The starting design is a nanobody directed at DarP, a ribosomal maturation protein from Escherichia coli O81.

Target sequence: MTKQPEDWLDDVPGDDIEDEDDEIIWVSKSEIKRDAEELKRLGAEIVDLGKNALDKIPLDADLRAAIELAQRIKMEGRRRQLQLIGKMLRQRDVEPIRQALDKLKNRHNQQVVLFHKLENLRDRLIDQGDDAIAEVLNLWPDADRQQLRTLIRNAKKEKEGNKPPKSARQIFQYLRELAENEG

Starting nanobody: EVQLVESGGGLVQPGRSLTLSCAASGFTFSNSDMGWYRQAPGKQRELVALIWVSETWYADSVKGRFTISRDNAKNSIYLQMNSLRPEDTALYYCAKVPVGSDDGDADEYAYWGQGTQVTVSS

In silico complex, binder last:
Amino acid sequence: MTKQPEDWLDDVPGDDIEDEDDEIIWVSKSEIKRDAEELKRLGAEIVDLGKNALDKIPLDADLRAAIELAQRIKMEGRRRQLQLIGKMLRQRDVEPIRQALDKLKNRHNQQVVLFHKLENLRDRLIDQGDDAIAEVLNLWPDADRQQLRTLIRNAKKEKEGNKPPKSARQIFQYLRELAENEG
Amino acid sequence: EVQLVESGGGLVQPGRSLTLSCAASGFTFSNSDMGWYRQAPGKQRELVALIWVSETWYADSVKGRFTISRDNAKNSIYLQMNSLRPEDTALYYCAKVPVGSDDGDADEYAYWGQGTQVTVSS
């Protein structure tokens, strides 16, 4: 019952699966290798996060310490540390980690799209003046027309003199506050 | 606590290139306005490059030669300096640039790095 299926398992070239008293070990070597590579890739994604983003991932103390070490080391040591992190992830339920990463990526992508739209609107405000201000008031009726006119005039002067774009940065921040409904 | 750590400076011959790095921590780095400043001996500190969101600005003295970039995943900004000249010799600082500040007045920042020295000489 037990030993004859092991003849078939001998055809699986792999040294990672220990012969435990499990009755079924049907995972192909290709699937085991793919799963390990996926977990190593997941670990690399976590290691590439900035400190603030890392704090949002549900990591226990041992895993967090291993990830933080990988962030500090270079070259061959980093590669070995990523392999260790992959093994540590194999021993855990990684679904909460995947969900947190997906949430960060989705929020990041949504913010990138919004910021491009606001950058385009800022550029139109500087280029077109009152016509673009009307567009802003259509989107956000409580926007301050006179503040926008002042910022636009100053932004044009700064651009003509190649000065740091203080007023253009203020226009963007104002539009961002309007879009985020910062009331 | 906010920390900014510059690296990558050195002694180089005119016409060569260097890449400066700045690692940031202790604040929300994404979408922060960041800049590179420099201070030559006997001169005032000046803003040479600024990055905000996806936009960049360069002082006339470095435009076309320097490129600022950002990696939000690593909380880092970089300054690629090409075609270096002796007048680029300075201590280079990374800083967070507040909205509404006038060209990186140093008194408006809560934090500075120690700076990284760039010397262009032969």
């Amino acid at each position: 019952m037990t030993k004859q299926p092991e003849d078939w398992l001998d055809d699986v070239p792999g040294d990672d699966i220990e012969d435990e008293d499990d009755e079924i070990i049907w995972v192909s070597k290709s699937e085991i290798k793919r799963d390990a590579e996926e977990l190593k890739r997941l670990g690399a994604e976590i290691v590439d996060l900035g400190k603030n983003a890392l704090d949002k991932i549900p990591l226990d103390a041992d895993l967090r310490a291993a990830i933080e070490l990988a962030q500090r080391i270079k070259m061959e040591g980093r590669r070995r540390q990523l392999q260790l992190i992959g093994k540590m992830l194999r021993q855990r339920d990684v679904e909460p980690i995947r969900q947190a990463l997906d949430k960060l990526k989705n929020r990041h992508n949504q913010q990138v799209v919004l910021f491009h739209k606001l950058e385009n609107l800022r550029d139109r405000l500087i280029d077109q003046g009152d016509d673009a201000i009307a567009e802003v008031l259509n989107l956000w009726p409580d926007a301050d027309r006179q503040q926008l006119r002042t910022l636009i005039r100053n932004a044009k002067k700064e651009k003509e003199g190649n000065k740091p774009p203080k007023s253009a940065r203020q226009i963007f921040q104002y539009l961002r506050e309007l879009a985020e409904n910062e009331g | 606590e906010v920390q900014l750590v510059e690296s990558g400076g050195g002694l180089v011959q005119p016409g060569r290139s260097l890449t400066l790095s700045c690692a940031a921590s202790g604040f929300t780095f994404s979408n922060s306005d960041m800049g590179w400043y420099r201070q030559a001996p006997g001169k005032q500190r000046e803003l040479v490059a600024l990055i905000w969101v996806s936009e960049t600005w360069y002082a006339d003295s470095v435009k076309g030669r320097f490129t600022i970039s950002r990696d939000n995943a690593k909380n880092s900004i970089y300054l690629q300096m090409n075609s270096l000249r002796p007048e680029d010799t300075a201590l280079y600082y990374c800083a967070k640039v507040p909205v509404g500040s006038d060209d990186g007045d140093a008194d408006e920042y809560a934090y500075w790095g120690q700076g990284t020295q760039v010397t262009v000489s032969s």

None of these binders has been made or tested, so every structure and binding effect is a prediction. Residues are numbered sequentially along each chain, not by an antibody scheme.

The nanobody sits across helices of DarP and the target loop from N162 to P165. Its CDR2 reaches from that loop to target F115, E119 and R122, while CDR1 meets F115 and R169, and CDR3 lies along K166, R169 and Q170. This design is the first baseline, and a variant replaces the baseline only by improving on it.

In the binder's CDR2, W57 rests on target K163, P164 and P165 and hydrogen-bonds to N162 and the K163 backbone. What does W57→Y do?

Result: The variant is predicted to bind far more weakly, and the model finds no reliable placement for it. Tyrosine's single ring probably cannot cover the loop as tryptophan does.

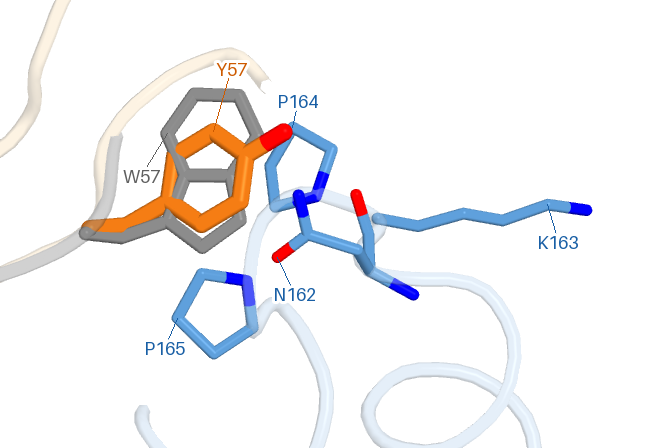
W57→Y overlaid on the baseline pose by target N162 to P165, with the old side chain gray, the new one orange and target residues blue. Throughout, dashed lines are the polar contacts of just the one model drawn; the text goes by what most predictions agree on, which may be fewer bonds.

Binder N31 in CDR1 lies against target F115, and the backbone of G100 in CDR3 hydrogen-bonds to target K166. How do N31→I and G100→E fare together?

Result: Predicted binding is about the same. I31 touches both F115 and target R176, while E100 only grazes K166 and Q170, so a gain and a loss may cancel.

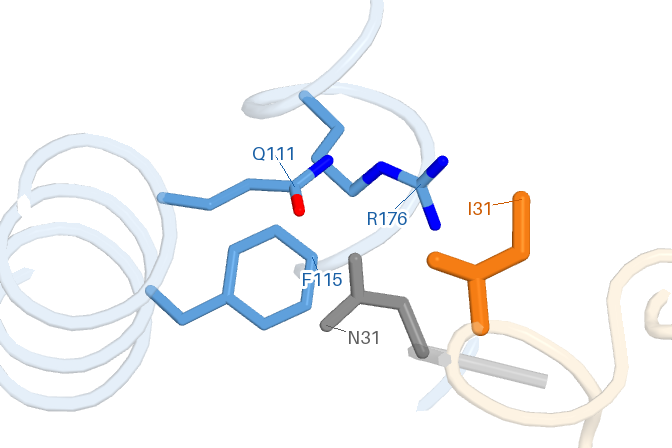
N31→I beside target Q111, F115 and R176.

L50, in the binder's CDR2, contacts target P165. What follows from L50→Y?

Result: The predicted loss is large, with no dependable pose. A plausible reason is that the space beside the proline fits leucine but not a longer, rigid ring.

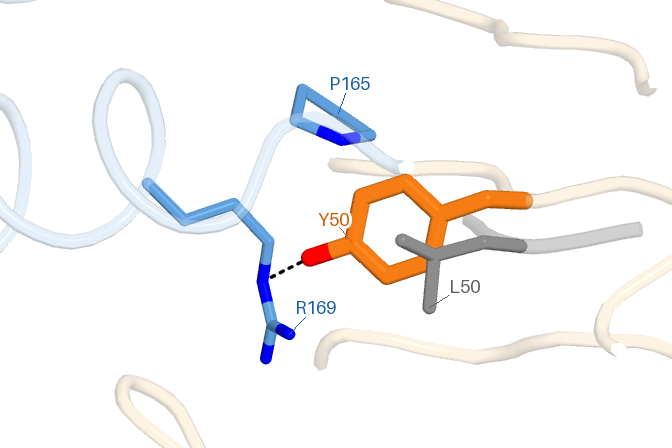
L50→Y with target P165 and R169.

Binder W52 leans on target P165 and R169, and its CDR2 neighbour S54 hydrogen-bonds to target E119 through both backbone and side chain. What about W52→F with S54→D?

Result: The modelled interaction gets weaker, and the pose is uncertain. Aspartate would replace a hydrogen-bond donor with a negative charge beside E119, a likely cost, though the two mutations are not separated here.

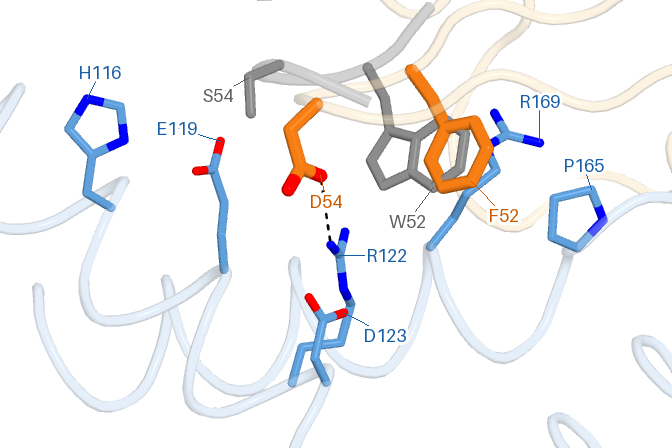
W52→F and S54→D among target H116, E119, R122, D123, P165 and R169.

In the binder, CDR2's A59 brushes target N162, and the backbone of CDR3's P98 hydrogen-bonds to target R169. What is the effect of A59→Q plus P98→D?

Result: The model sees little difference. Q59 makes no lasting contact, D98 skims R169, and binder D102 loses its salt bridge to target K166. New contacts from binder L50 and V99 to R169 may compensate.

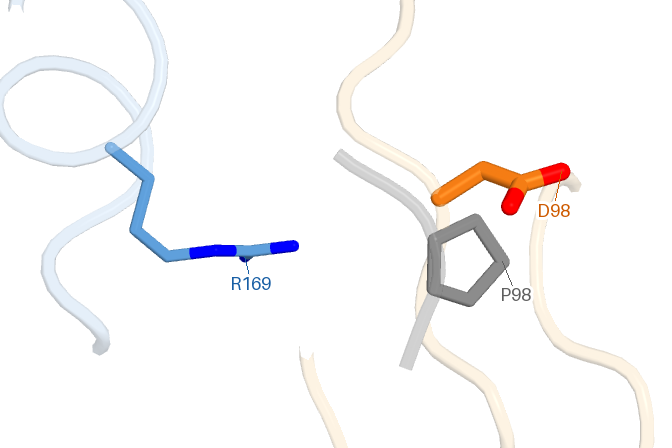
P98→D next to target R169.

Binder W57 covers the target loop, while V97 in CDR3 makes a backbone hydrogen bond to target R169. How does W57→Y behave alongside V97→I?

Result: By the model, this variant is much less likely to bind. It has no settled pose, and W57→Y, already damaging alone, is probably enough to explain that.

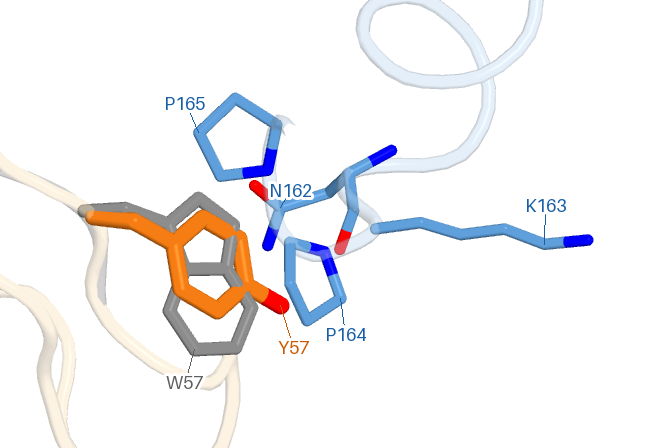
W57→Y superimposed on the baseline pose at target N162 to P165.

Binder G100 meets target K166 through its backbone. What happens with G100→D alone?

Result: The predicted effect is neutral. D100 lies at the fringe of K166 and Q170 without forming a salt bridge, and binder W57 adds a hydrogen bond to the target N162 backbone. Mere nearness to an opposite charge seems to earn little.

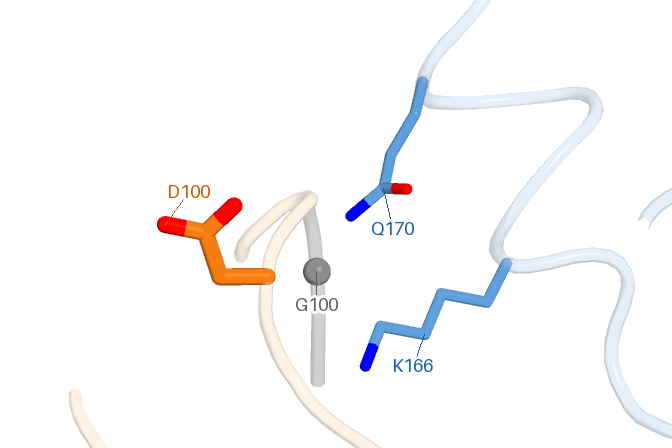
G100→D near target K166 and Q170.

The backbone of F27 in the binder's CDR1 hydrogen-bonds to target N52, and binder W52 sits against target P165 and R169. Where do F27→N and W52→F lead?

Result: This variant is predicted to bind more tightly and becomes the baseline. N27 only brushes target N52, F52 keeps both of tryptophan's partners, and W57 gains the bond to the N162 backbone. The smaller ring may fit more easily, but the contacts do not clearly explain the gain, and either mutation could be responsible.

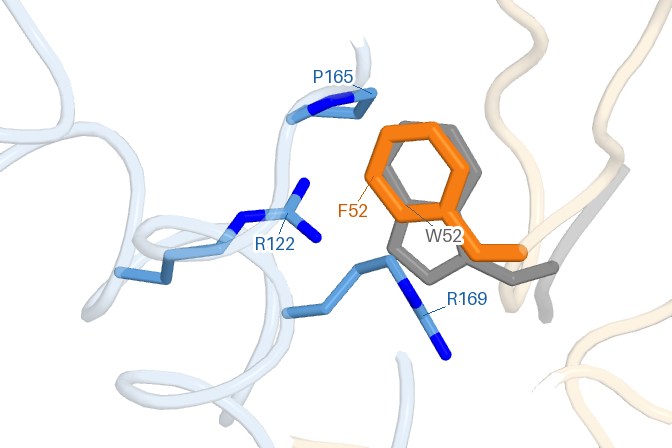
W52→F with target R122, P165 and R169.

Binder W57 now hydrogen-bonds to the backbones of both target N162 and K163, while S101 in CDR3 hardly reaches target K166. What comes of W57→Y with S101→P?

Result: The predicted effect is strongly negative, and no trustworthy pose emerges. Proline might constrain CDR3, but the loss matches the earlier tyrosine variants.

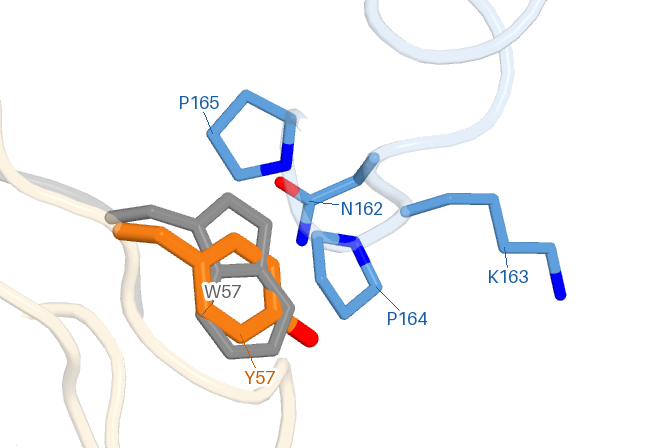
W57→Y placed on the baseline pose beside target N162 to P165.

D33, in the binder's CDR1, lies against target R169 and forms a salt bridge with it. What does D33→S change?

Result: The modelled interaction gets much weaker. Serine still touches and hydrogen-bonds to R169, but cannot pair with its charge. Although a few contacts appear elsewhere, binder V97 lets go of R169 and binder F52 leaves target P165. The salt bridge may therefore also hold the arginine in place for its neighbours.

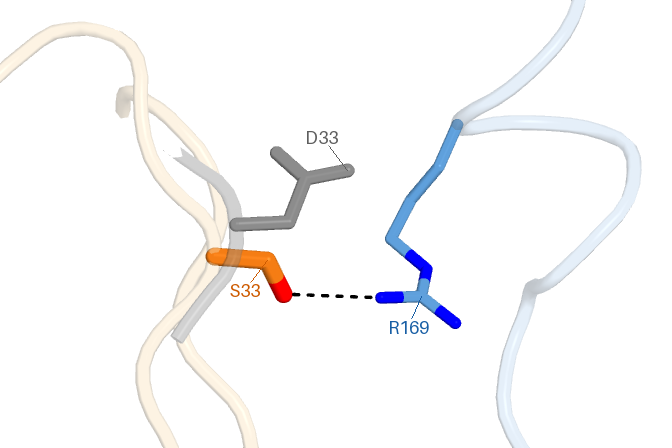
D33→S facing target R169.

In this baseline, binder N31 contacts target F115 and hydrogen-bonds to Q111, while binder G100 grazes target K166 and Q170. How do N31→T and G100→E compare?

Result: There is a predicted gain, and both mutations enter the baseline. T31 keeps F115 without the Q111 bond, and E100 remains peripheral, so the contacts offer no clear cause. Earlier neutral results with acids at position 100 point toward threonine without isolating it.

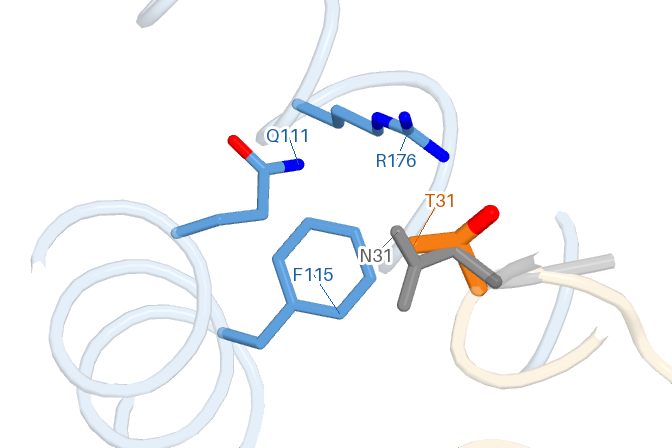
N31→T beside target Q111, F115 and R176.

D103, in the binder's CDR3, now makes only glancing contact with target P164. What if it is mutated, D103→W?

Result: Predicted binding falls sharply. W103 settles against target K166, but binder L50 loses target P165 and binder V99 loses target Q170. The bulky ring appears to make its contact by shifting the surrounding interface.

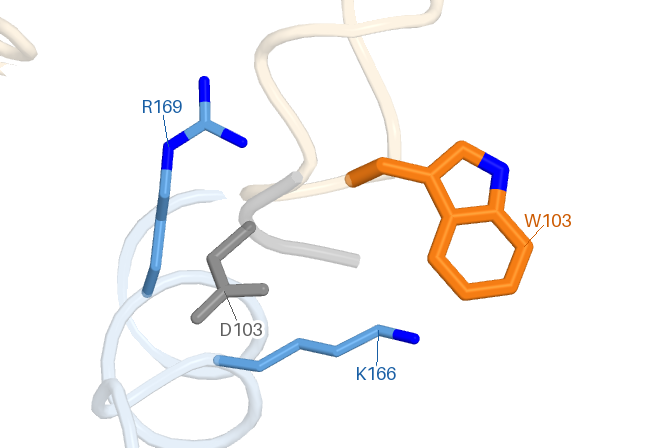
D103→W near target K166 and R169, with the baseline binder overlaid on the variant's pose.

Binder T31 rests on target F115. E55 in CDR2 forms a salt bridge with target R122 but also sits near the target's acidic E119 and D123. What do T31→G and E55→M do?

Result: The pair is predicted to bind more weakly. G31 scarcely meets F115 or R176, and M55 scarcely meets the charged trio, although binder V53 gains contact with F115. Lost packing and a lost salt bridge may outweigh any relief from repulsion.

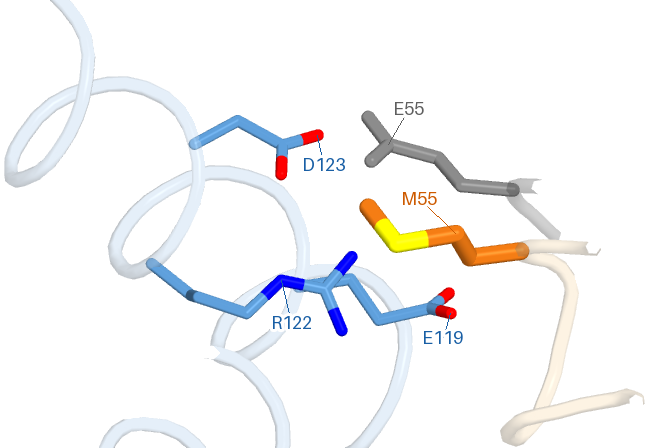
E55→M among target E119, R122 and D123.

Binder E100 lies at the edge of target K166 and Q170. How does the shorter acid of E100→D fare?

Result: Predicted binding holds steady, so E100 stays. Aspartate makes the same faint contacts, suggesting that side-chain length matters little here.

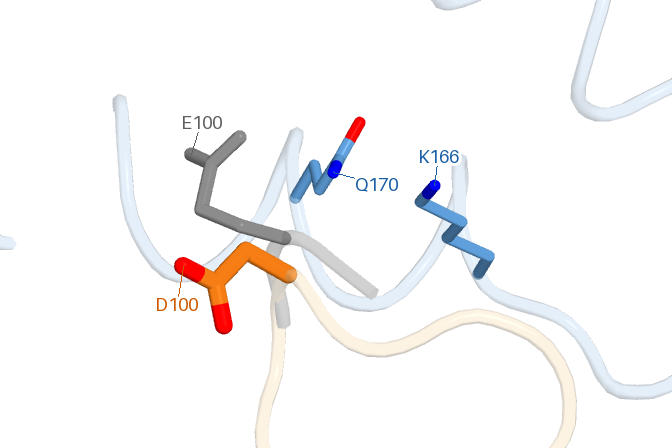
E100→D near target K166 and Q170.

Binder F52 contacts target P165 and R169, and binder E55 pairs with target R122 close to two acids. What is the outcome of F52→W with E55→R?

Result: The model makes this variant less likely to bind. W52 adds contact with R122, and R55 forms salt bridges to target E119 and D123 and a hydrogen bond to N120. However, R55 also lies near the positive R122, so reversing the charge may just relocate the repulsion. The restored tryptophan could contribute as well.

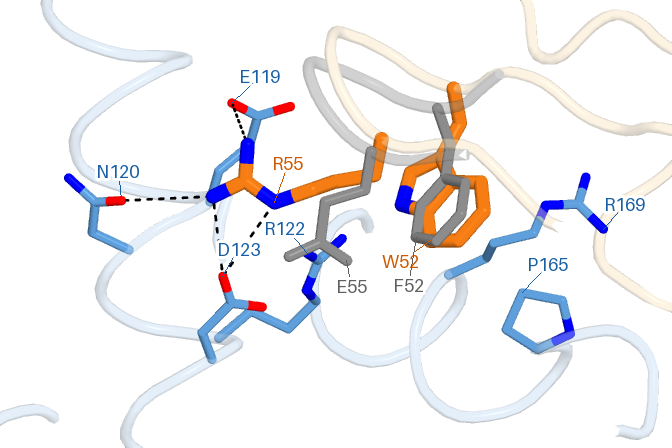
E55→R and F52→W with target E119, N120, R122, D123, P165 and R169.

The ring of binder F52 lies against target P165 and R169. What happens on making F52→N?

Result: A large predicted loss follows, with no convincing pose. Small, polar asparagine presumably lacks the broad face that either aromatic residue offers to proline and arginine.

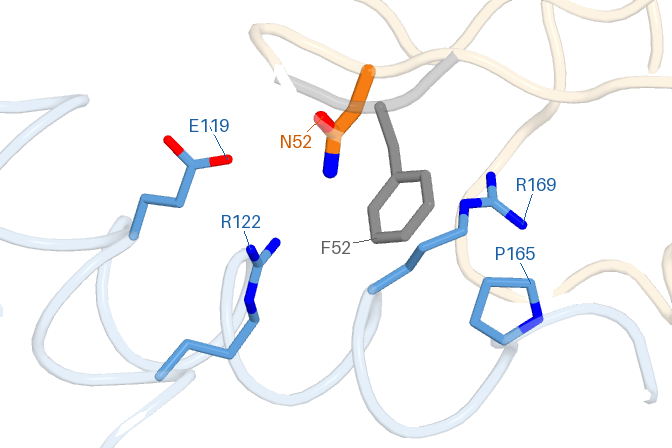
F52→N overlaid on the baseline pose with target E119, R122, P165 and R169.

Binder W57 spans target N162 to P165, whereas binder S101 just brushes target K166. How do W57→D and S101→Y turn out?

Result: The modelled interaction gets far weaker, and the binder cannot be placed reliably. Neither mutation is isolated, but removing the tryptophan is the likelier cause, since every variant lacking it suffers.

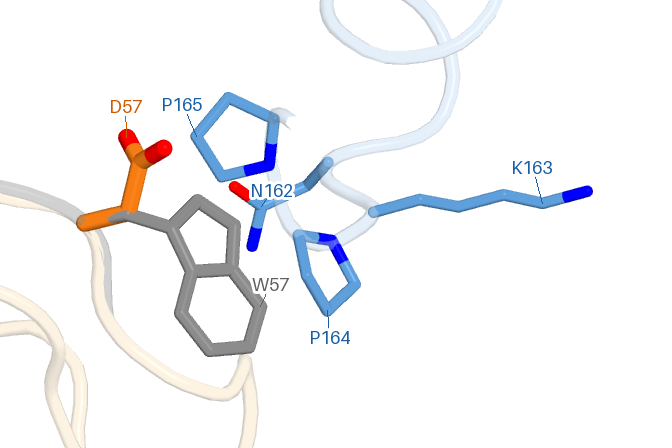
W57→D set on the baseline pose against target N162 to P165.

Binder E55 still bridges to target R122 while lying close to the like charges of E119 and D123. What does E55→S bring?

Result: The predicted effect is positive, and the mutation is kept. S55 hydrogen-bonds to both E119 and R122, its backbone also bonds to E119, and binder F52 gains contact with R122. A small, neutral hydroxyl probably suits this mixed patch because it can engage either charge without repelling the other, which glutamate, arginine and methionine cannot readily do.

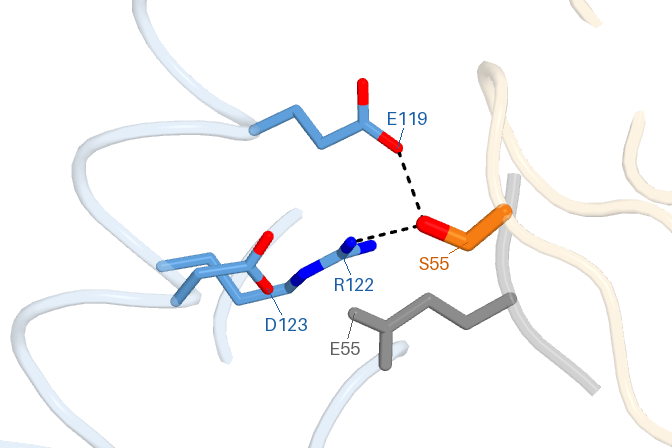
E55→S among target E119, R122 and D123.

This variant is the best of the series. It carries F27→N, N31→T, W52→F, E55→S and G100→E, has a confidently modelled interface, and is predicted to bind far more tightly than the start.

Final nanobody: EVQLVESGGGLVQPGRSLTLSCAASGNTFSTSDMGWYRQAPGKQRELVALIFVSSTWYADSVKGRFTISRDNAKNSIYLQMNSLRPEDTALYYCAKVPVESDDGDADEYAYWGQGTQVTVSS

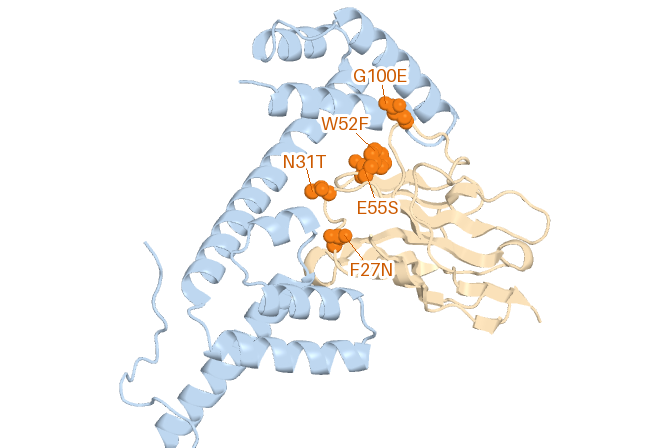
The final complex, with DarP pale blue, the nanobody pale orange and side chains that differ from the start as orange spheres.

On DarP's N162 to P165 loop, the predictions favor tryptophan at binder position 57, supported by a compact leucine at 50. Around target R169 they favor aspartate at binder position 33 for the salt bridge and an aromatic ring at 52, which is phenylalanine in the best design. The mixed charges of target E119, R122 and D123 are best met by small hydroxyl side chains, binder S54 and S55, while binder T31 and V53 cover target F115.

Binder position 100 tolerates glycine or either acid. The predictions argue against replacing W57, removing the charge at 33 or the ring at 52, and adding bulky aromatics at 50 or 103. Less firmly, they disfavor charged side chains at 54 and 55, where the target patch holds charges of both signs.